# Mutating a nanobody against an Acetobacter CI repressor

The target is a CI repressor from Acetobacter, possibly a single domain of it, and the binder is a 121-residue nanobody.

Target sequence: MKTVHEIIAEMGGTRKAARLLSLPPSTVQSWKAKGRIPAERVLEIEAASGIDRACLRPDLFGDEQKVNEGIAA

Starting nanobody: QVQLVESGGGLVQAGGSLRLSCAASGRTDSISNSGWFRQAPGKEREFVAVVDASGGDTDYAHSVKGRFTISRDNAKNTVYLQMNSLKPEDTAVYYCAVSTLTSSGSYLFYWGQGTQVTVSS

Folding the sequences together gives this model.
């Protein structure tokens, strides 16, 4: 499991991540401060970084265990 | 164990509104996030909206931001999705989902059976 800091570092740091996503660096910095990638950016970051969406937001996309039979899996 | 029952789906004209409900039962005190996903025929399931246990921290997919609102009523253990300004591309089966966080830091996911939303032009 990767932290937001680790995700941004893997993208080359805050300023490079902001350039890749066409966002202000302060926006990317706010994700690091909050400790969470915005859900609306998850697919874009996956495409730019190659980091799986389940690693980016395991609380939304993780499927490590299915307790109640899931239709969507 | 958590069980989820969705309701409120149906047929609606473009520009219209629907409100989905997801009632949770069982070990509801362990739920951290509650949310909605959707899957259209021939497409991958996509994230729609999520709300935290307090009801104060929400997040939305880009495609629905500004049109959909997620909320929860903790007294009823129910989460809602208010869908406004509906478009034909919102047509999908909508699934309620909740997550619980284990002591090991892993998430366990519980899913409802889904409710169909069809938006006609």
């Amino acid at each position: 499991m990767k932290t937001v800091h680790e995700i941004i570092a893997e993208m080359g740091g805050t300023r490079k991540a902001a350039r890749l996503l066409s966002l202000p660096p302060s926006t990317v910095q706010s994700w690091k401060a909050k400790g969470r990638i915005p859900a609306e950016r998850v697919l874009e970051i996956e495409a730019a970084s190659g980091i799986d969406r389940a690693c980016l937001r395991p609380d939304l996309f993780g499927d490590e265990q299915k307790v109640n039979e899931g239709i969507a899996a | 164990q958590v069980q989820l029952v969705e309701s409120g789906g149906g047929l609606v004209q473009a520009g219209g509104s629907l409100r989905l409900s997801c009632a949770a039962s069982g070990r509801t005190d362990s739920i951290s996030n509650s949310g909605w996903f959707r899957q259209a025929p021939g497409k991958e399931r996509e994230f729609v909206a999520v709300v935290d246990a307090s009801g104060g921290d929400t997040d939305y997919a880009h495609s629905v931001k500004g049109r959909f609102t997620i909320s929860r009523d903790n007294a009823k253990n129910t989460v809602y999705l208010q869908m406004n300004s509906l478009k034909p591309e919102d047509t999908a089966v909508y699934y309620c989902a909740v997550s619980t966080l284990t002591s090991s830091g892993s998430y366990l996911f519980y899913w409802g059976q889904g409710t169909q939303v069809t938006v006609s032009s």

All structures and outcomes here are model predictions, untested by experiment. Residues are numbered sequentially along each chain, not by an antibody scheme.

The starting design has no well-defined position on the target, so none of its contacts can be trusted. It is the first incumbent, the best design so far, on which each candidate is built and against which it is compared. Mutations always refer to the binder.

## 1. Y107S

Y107, in CDR3, has no reliable contacts and trades its aromatic ring for a small hydroxyl side chain. The candidate is predicted to bind more weakly. Its placement is also uncertain, so no particular lost interaction can be blamed.

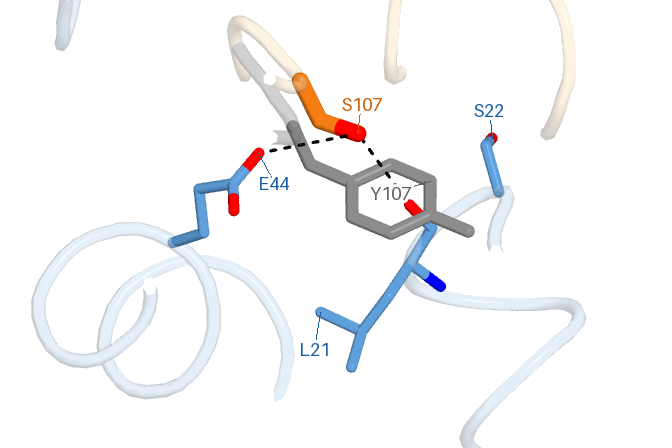
Y107S near target L21, S22 and E44, with the old binder laid onto the new pose, the old side chain gray, the new one orange and target residues blue. In every panel, a dashed line is a polar contact in that particular model; only those that persist from model to model count as bonds in the text.

## 2. L108Q

The neighboring L108, also without a known partner, becomes a polar glutamine. Predicted binding is essentially unchanged. The nanobody still has no settled position, and the incumbent stays.

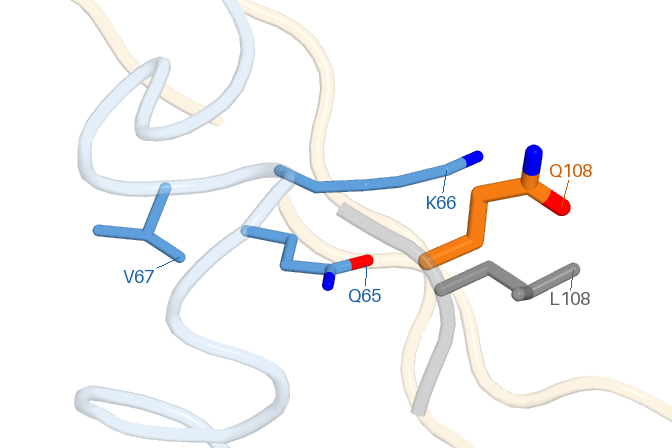
L108Q with target Q65, K66 and V67.

## 3. S99D

A negative charge replaces S99, near the start of CDR3, whose contacts are undefined. This is expected to reduce affinity. No dependable pose emerges to explain why.

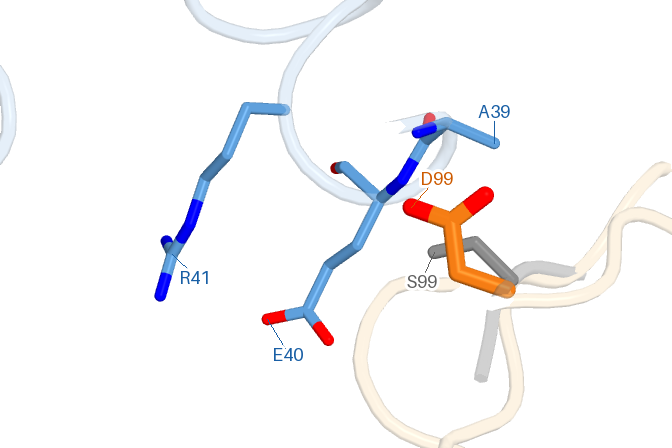
S99D with target A39, E40 and R41, the old binder laid onto the new pose.

## 4. Y107K

Y107, still with no assigned partner, becomes a flexible, positively charged lysine. The mutation is predicted to weaken binding, and the pose remains unresolved. Since serine and lysine both fare worse than tyrosine, the ring may be useful.

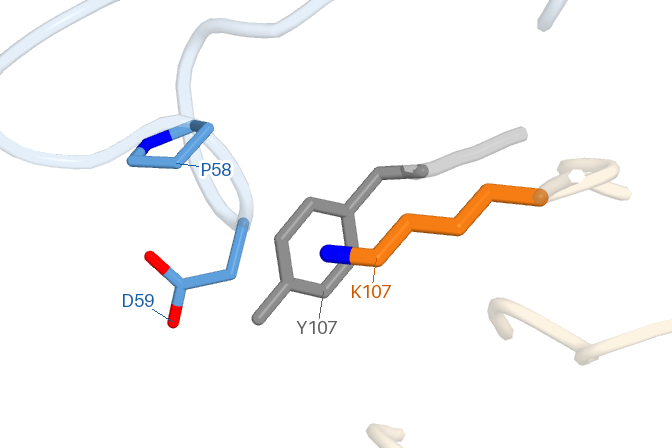
Y107K with target P58 and D59.

## 5. D57P + S106N + L108Y

Proline replaces an acid in CDR2, while CDR3 receives an amide and an aromatic ring. None of the old residues has established contacts. Together the mutations are expected to reduce affinity. The candidate cannot be placed reliably, and their individual effects cannot be separated.

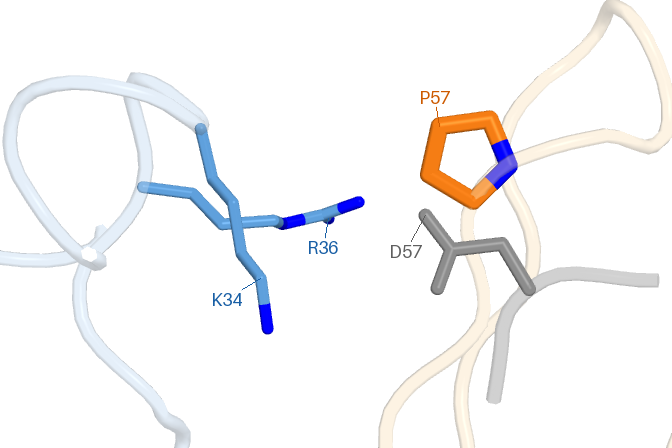
D57P with target K34 and R36.

## 6. D57W + Y107N + F109L

This candidate puts a bulky ring in CDR2 and removes two from CDR3, all at positions with unknown contacts. It is predicted to bind more weakly, again without a trustworthy pose. Losing Y107 may contribute, though the other mutations could be responsible.

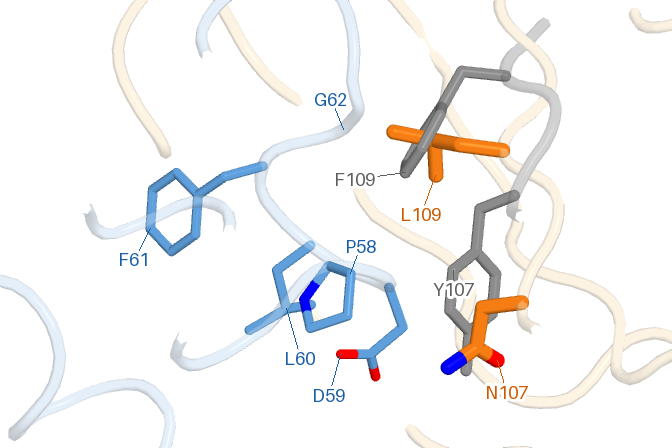
F109L and Y107N with target P58, D59, L60, F61 and G62.

## 7. D59E + G105D + S106R

The binder's D59, in CDR2, lengthens by one methylene, and CDR3 gains an acid and a base. The old residues have no reliable contacts. The combination is predicted to strengthen binding and becomes the incumbent.

A defined pose now appears. Binder E59 forms salt bridges with the target's loop residues R36 and R57, lies against R36 and A39, and hydrogen-bonds to the A39 backbone. D105 makes no lasting contact, and R106 only grazes target Q65. Glutamate's extra reach plausibly suits this basic site, but no candidate tests D59E alone, so the gain belongs to the set.

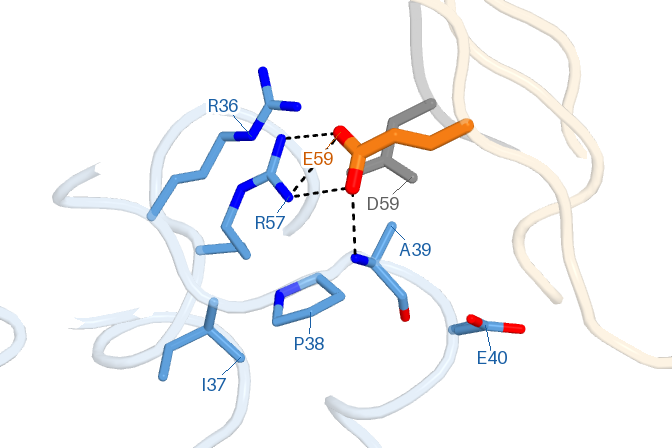
D59E with target R36, A39, R57 and their neighbors.

## 8. N33R + V50P + F109D

In the incumbent, N33 of CDR1 hydrogen-bonds to target D59, V50 of CDR2 rests on target L60, and F109 covers target D59, L60 and G62. Replacing all three is predicted to weaken binding severely, and the defined pose is lost.

Arginine may be too long, proline may distort the strand, and aspartate brings negative charge to an acidic stretch of the target. Any of these could be the cause.

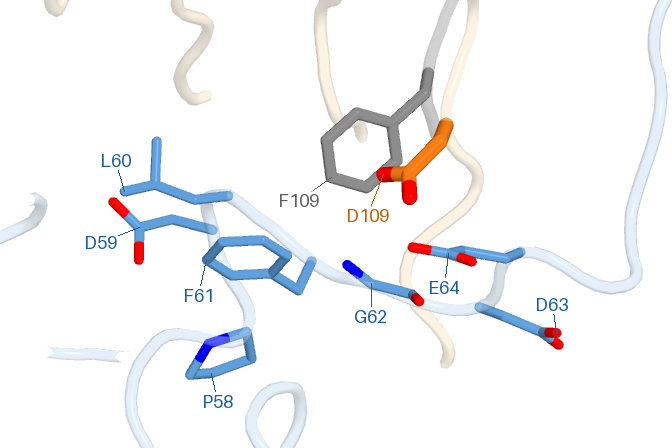
F109D with the target stretch from P58 to E64.

## 9. E59Y

Tyrosine replaces the binder glutamate that pairs with target R36 and R57 and bonds to the A39 backbone. A large drop in affinity is expected. The nanobody no longer settles into place, probably because a bulky, neutral ring cannot reproduce the carboxylate's salt bridges.

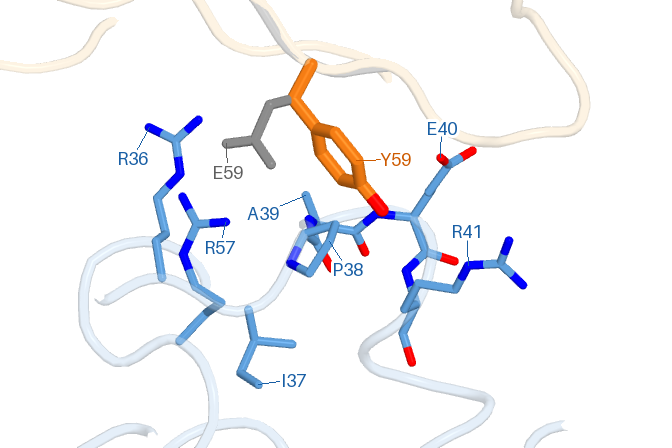
E59Y with target R36, A39 and R57, the variant laid onto the earlier design's pose.

## 10. L108Q

Glutamine again replaces L108, which in the present incumbent brushes target Q65. The candidate is predicted to bind more tightly and is carried forward.

Q108 has no persistent contact of its own, but binder F109 now reaches target D63, and framework W111 hydrogen-bonds to that residue. The benefit seems indirect, perhaps a small adjustment of CDR3. The same mutation makes no difference in candidate 2, so its value appears to depend on the surrounding design.

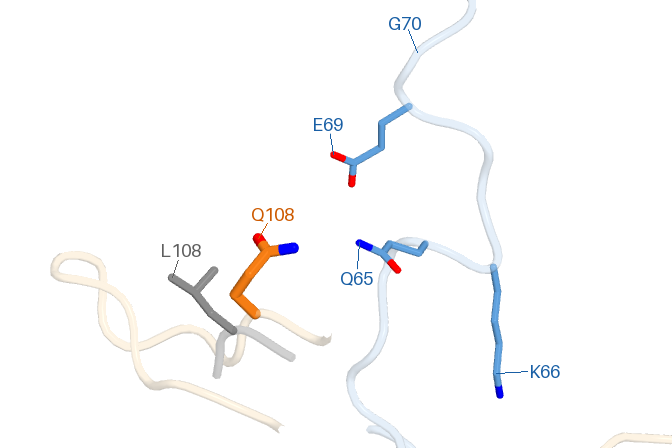
L108Q with target Q65, K66, E69 and G70.

## 11. N33F

N33, the hydrogen-bond partner of target D59, becomes phenylalanine. This candidate is predicted to bind far more weakly, and its placement becomes unreliable. The ring cannot donate that bond and may crowd the site. A compact polar residue seems to fit best, which would also agree with the result of the combination containing N33R.

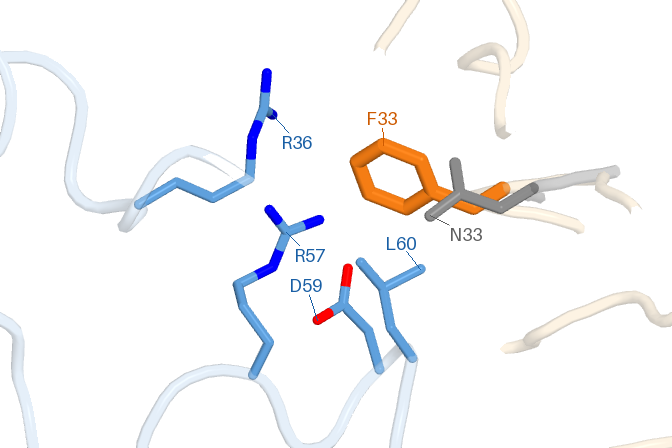
N33F with target R36, R57, D59 and L60.

## 12. Y107G

Y107 now lies against P58 and D59 in a short target helix, and glycine removes its side chain entirely. The mutation is expected to reduce affinity sharply. No clear pose survives. Stacking an aromatic ring on proline is often favorable, and losing that surface, perhaps along with loop rigidity, likely explains the result. The earlier serine and lysine variants point the same way.

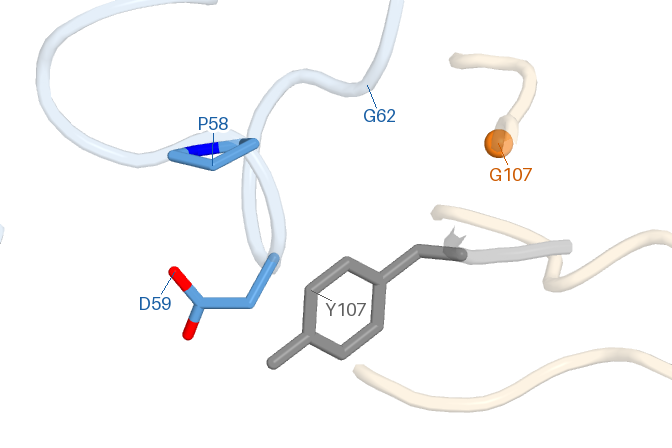
Y107G with target P58, D59 and G62.

## 13. F109R

Arginine replaces F109, which spans target D59, L60, G62 and D63. The change is predicted to strengthen binding, making this the new incumbent.

R109 hydrogen-bonds to the backbone of target L60, lies along L60, G62 and E64, and forms a main-chain hydrogen bond with Q65. Binder S99 gains a bond to the target D59 backbone, while W111 gives up its bond to D63 and rests against E64. Arginine probably suits this site by combining a long, flexible stem with a hydrogen-bonding tip. Its charge may also complement the acidic loop, although it forms no salt bridge.

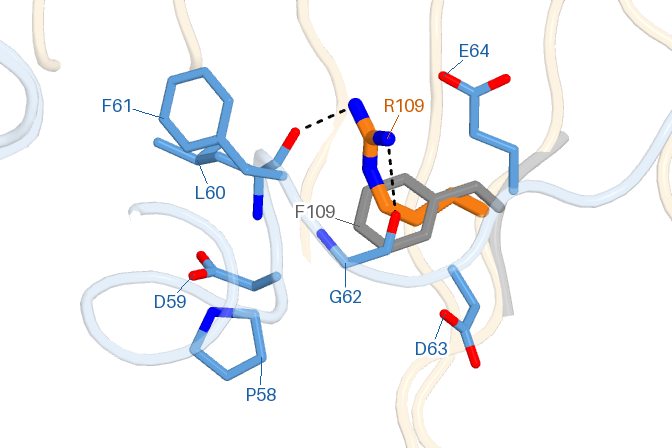
F109R with the target stretch from P58 to E64, the old binder laid onto the new pose.

## 14. G56D

G56, in CDR2, has no regular contact with the target and becomes aspartate. Expected affinity stays about level, so the incumbent is kept. D56 does not engage the target either, and binder W111 loses its contact with target E64 at no evident cost. Position 56 seems to lie outside the interface.

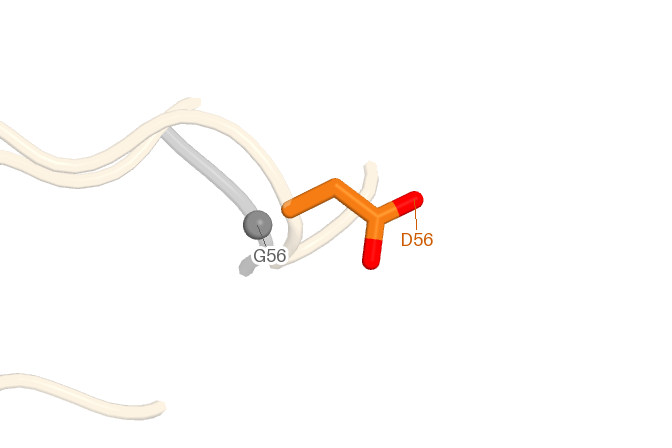
G56D, with no target residue close enough to be drawn.

## 15. E59F

Binder E59, still engaging target R36, A39 and R57, becomes phenylalanine. Binding is predicted to weaken greatly, and the pose is again undefined. The match with E59Y suggests that an aromatic ring, with or without a hydroxyl, cannot stand in for the acid beside these arginines.

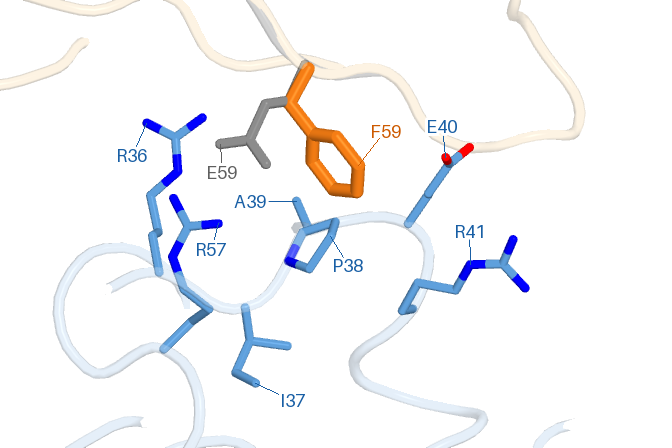
E59F with target R36, A39 and R57, the variant laid onto the earlier design's pose.

## 16. R109Y

Tyrosine replaces R109, which contacts target L60, G62, E64 and Q65. The candidate is predicted to bind much more weakly.

The pose shifts. Y109 keeps the contact and backbone hydrogen bond with L60 and touches target V67, but no longer engages G62, E64 or Q65. The L60 bond alone is evidently not enough, and arginine's fit along the loop probably matters. The contacts do not fully explain so large a loss, given that the similar phenylalanine supports a defined pose.

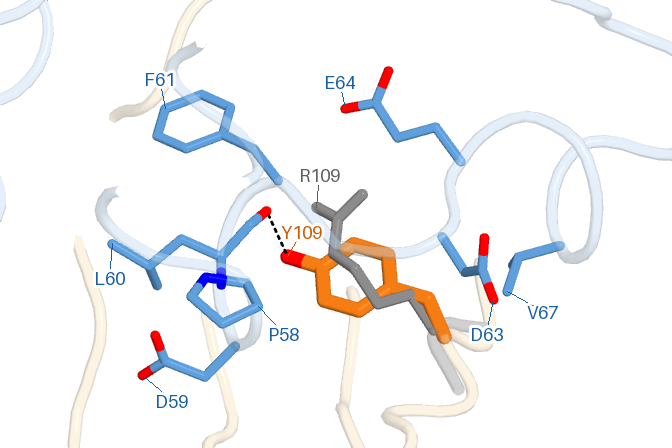
R109Y with target L60, E64, V67 and nearby residues.

## The final design

The best design is candidate 13, carrying D59E + G105D + S106R + L108Q + F109R. It is predicted to bind far more tightly than the start, although its modelled interface is only moderately certain.

Final sequence: QVQLVESGGGLVQAGGSLRLSCAASGRTDSISNSGWFRQAPGKEREFVAVVDASGGDTEYAHSVKGRFTISRDNAKNTVYLQMNSLKPEDTAVYYCAVSTLTSSDRYQRYWGQGTQVTVSS

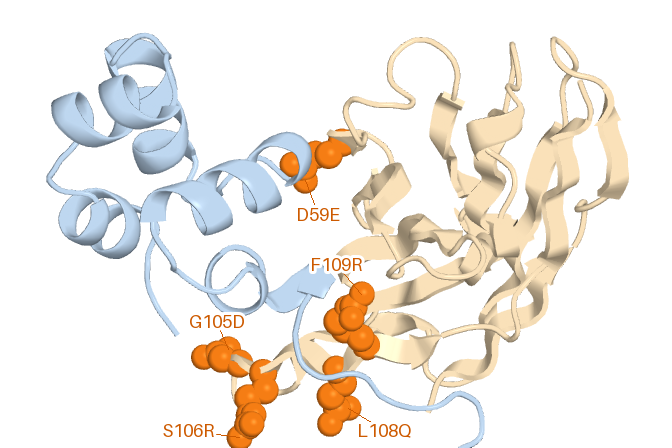
The whole final complex, with the target pale blue, the binder pale orange and side chains that differ from the start as orange spheres.

## What this target wants

The predictions favor acids facing the target's basic patch. Binder E59 pairs with target R36 and R57, and binder D57 also pairs with R36. Framework residues add salt bridges, binder E44 to target R53 and binder K65 to target E40, though neither is tested by mutation.

Around the target's P58 to F61 helix, the modelled interface combines nonpolar cover with compact polar groups. Binder F37, F47 and V50 surround target L60, with F47 also touching A39 and F61. The ring of binder Y107 covers target P58 and D59, while binder N33 and S99 hydrogen-bond to that aspartate's residue, S99 through its backbone.

Along the target loop from G62 to Q65, the predictions favor arginine at binder position 109, with Y110 and W111 resting on target Q65 and E64. Glutamine is preferred to leucine at 108 once the pose is established.

They disfavor aromatic rings at binder positions 33 and 59, tyrosine at 109, and removal of the ring at 107. Aspartate at 99 is also disfavored, though only tested in the starting design.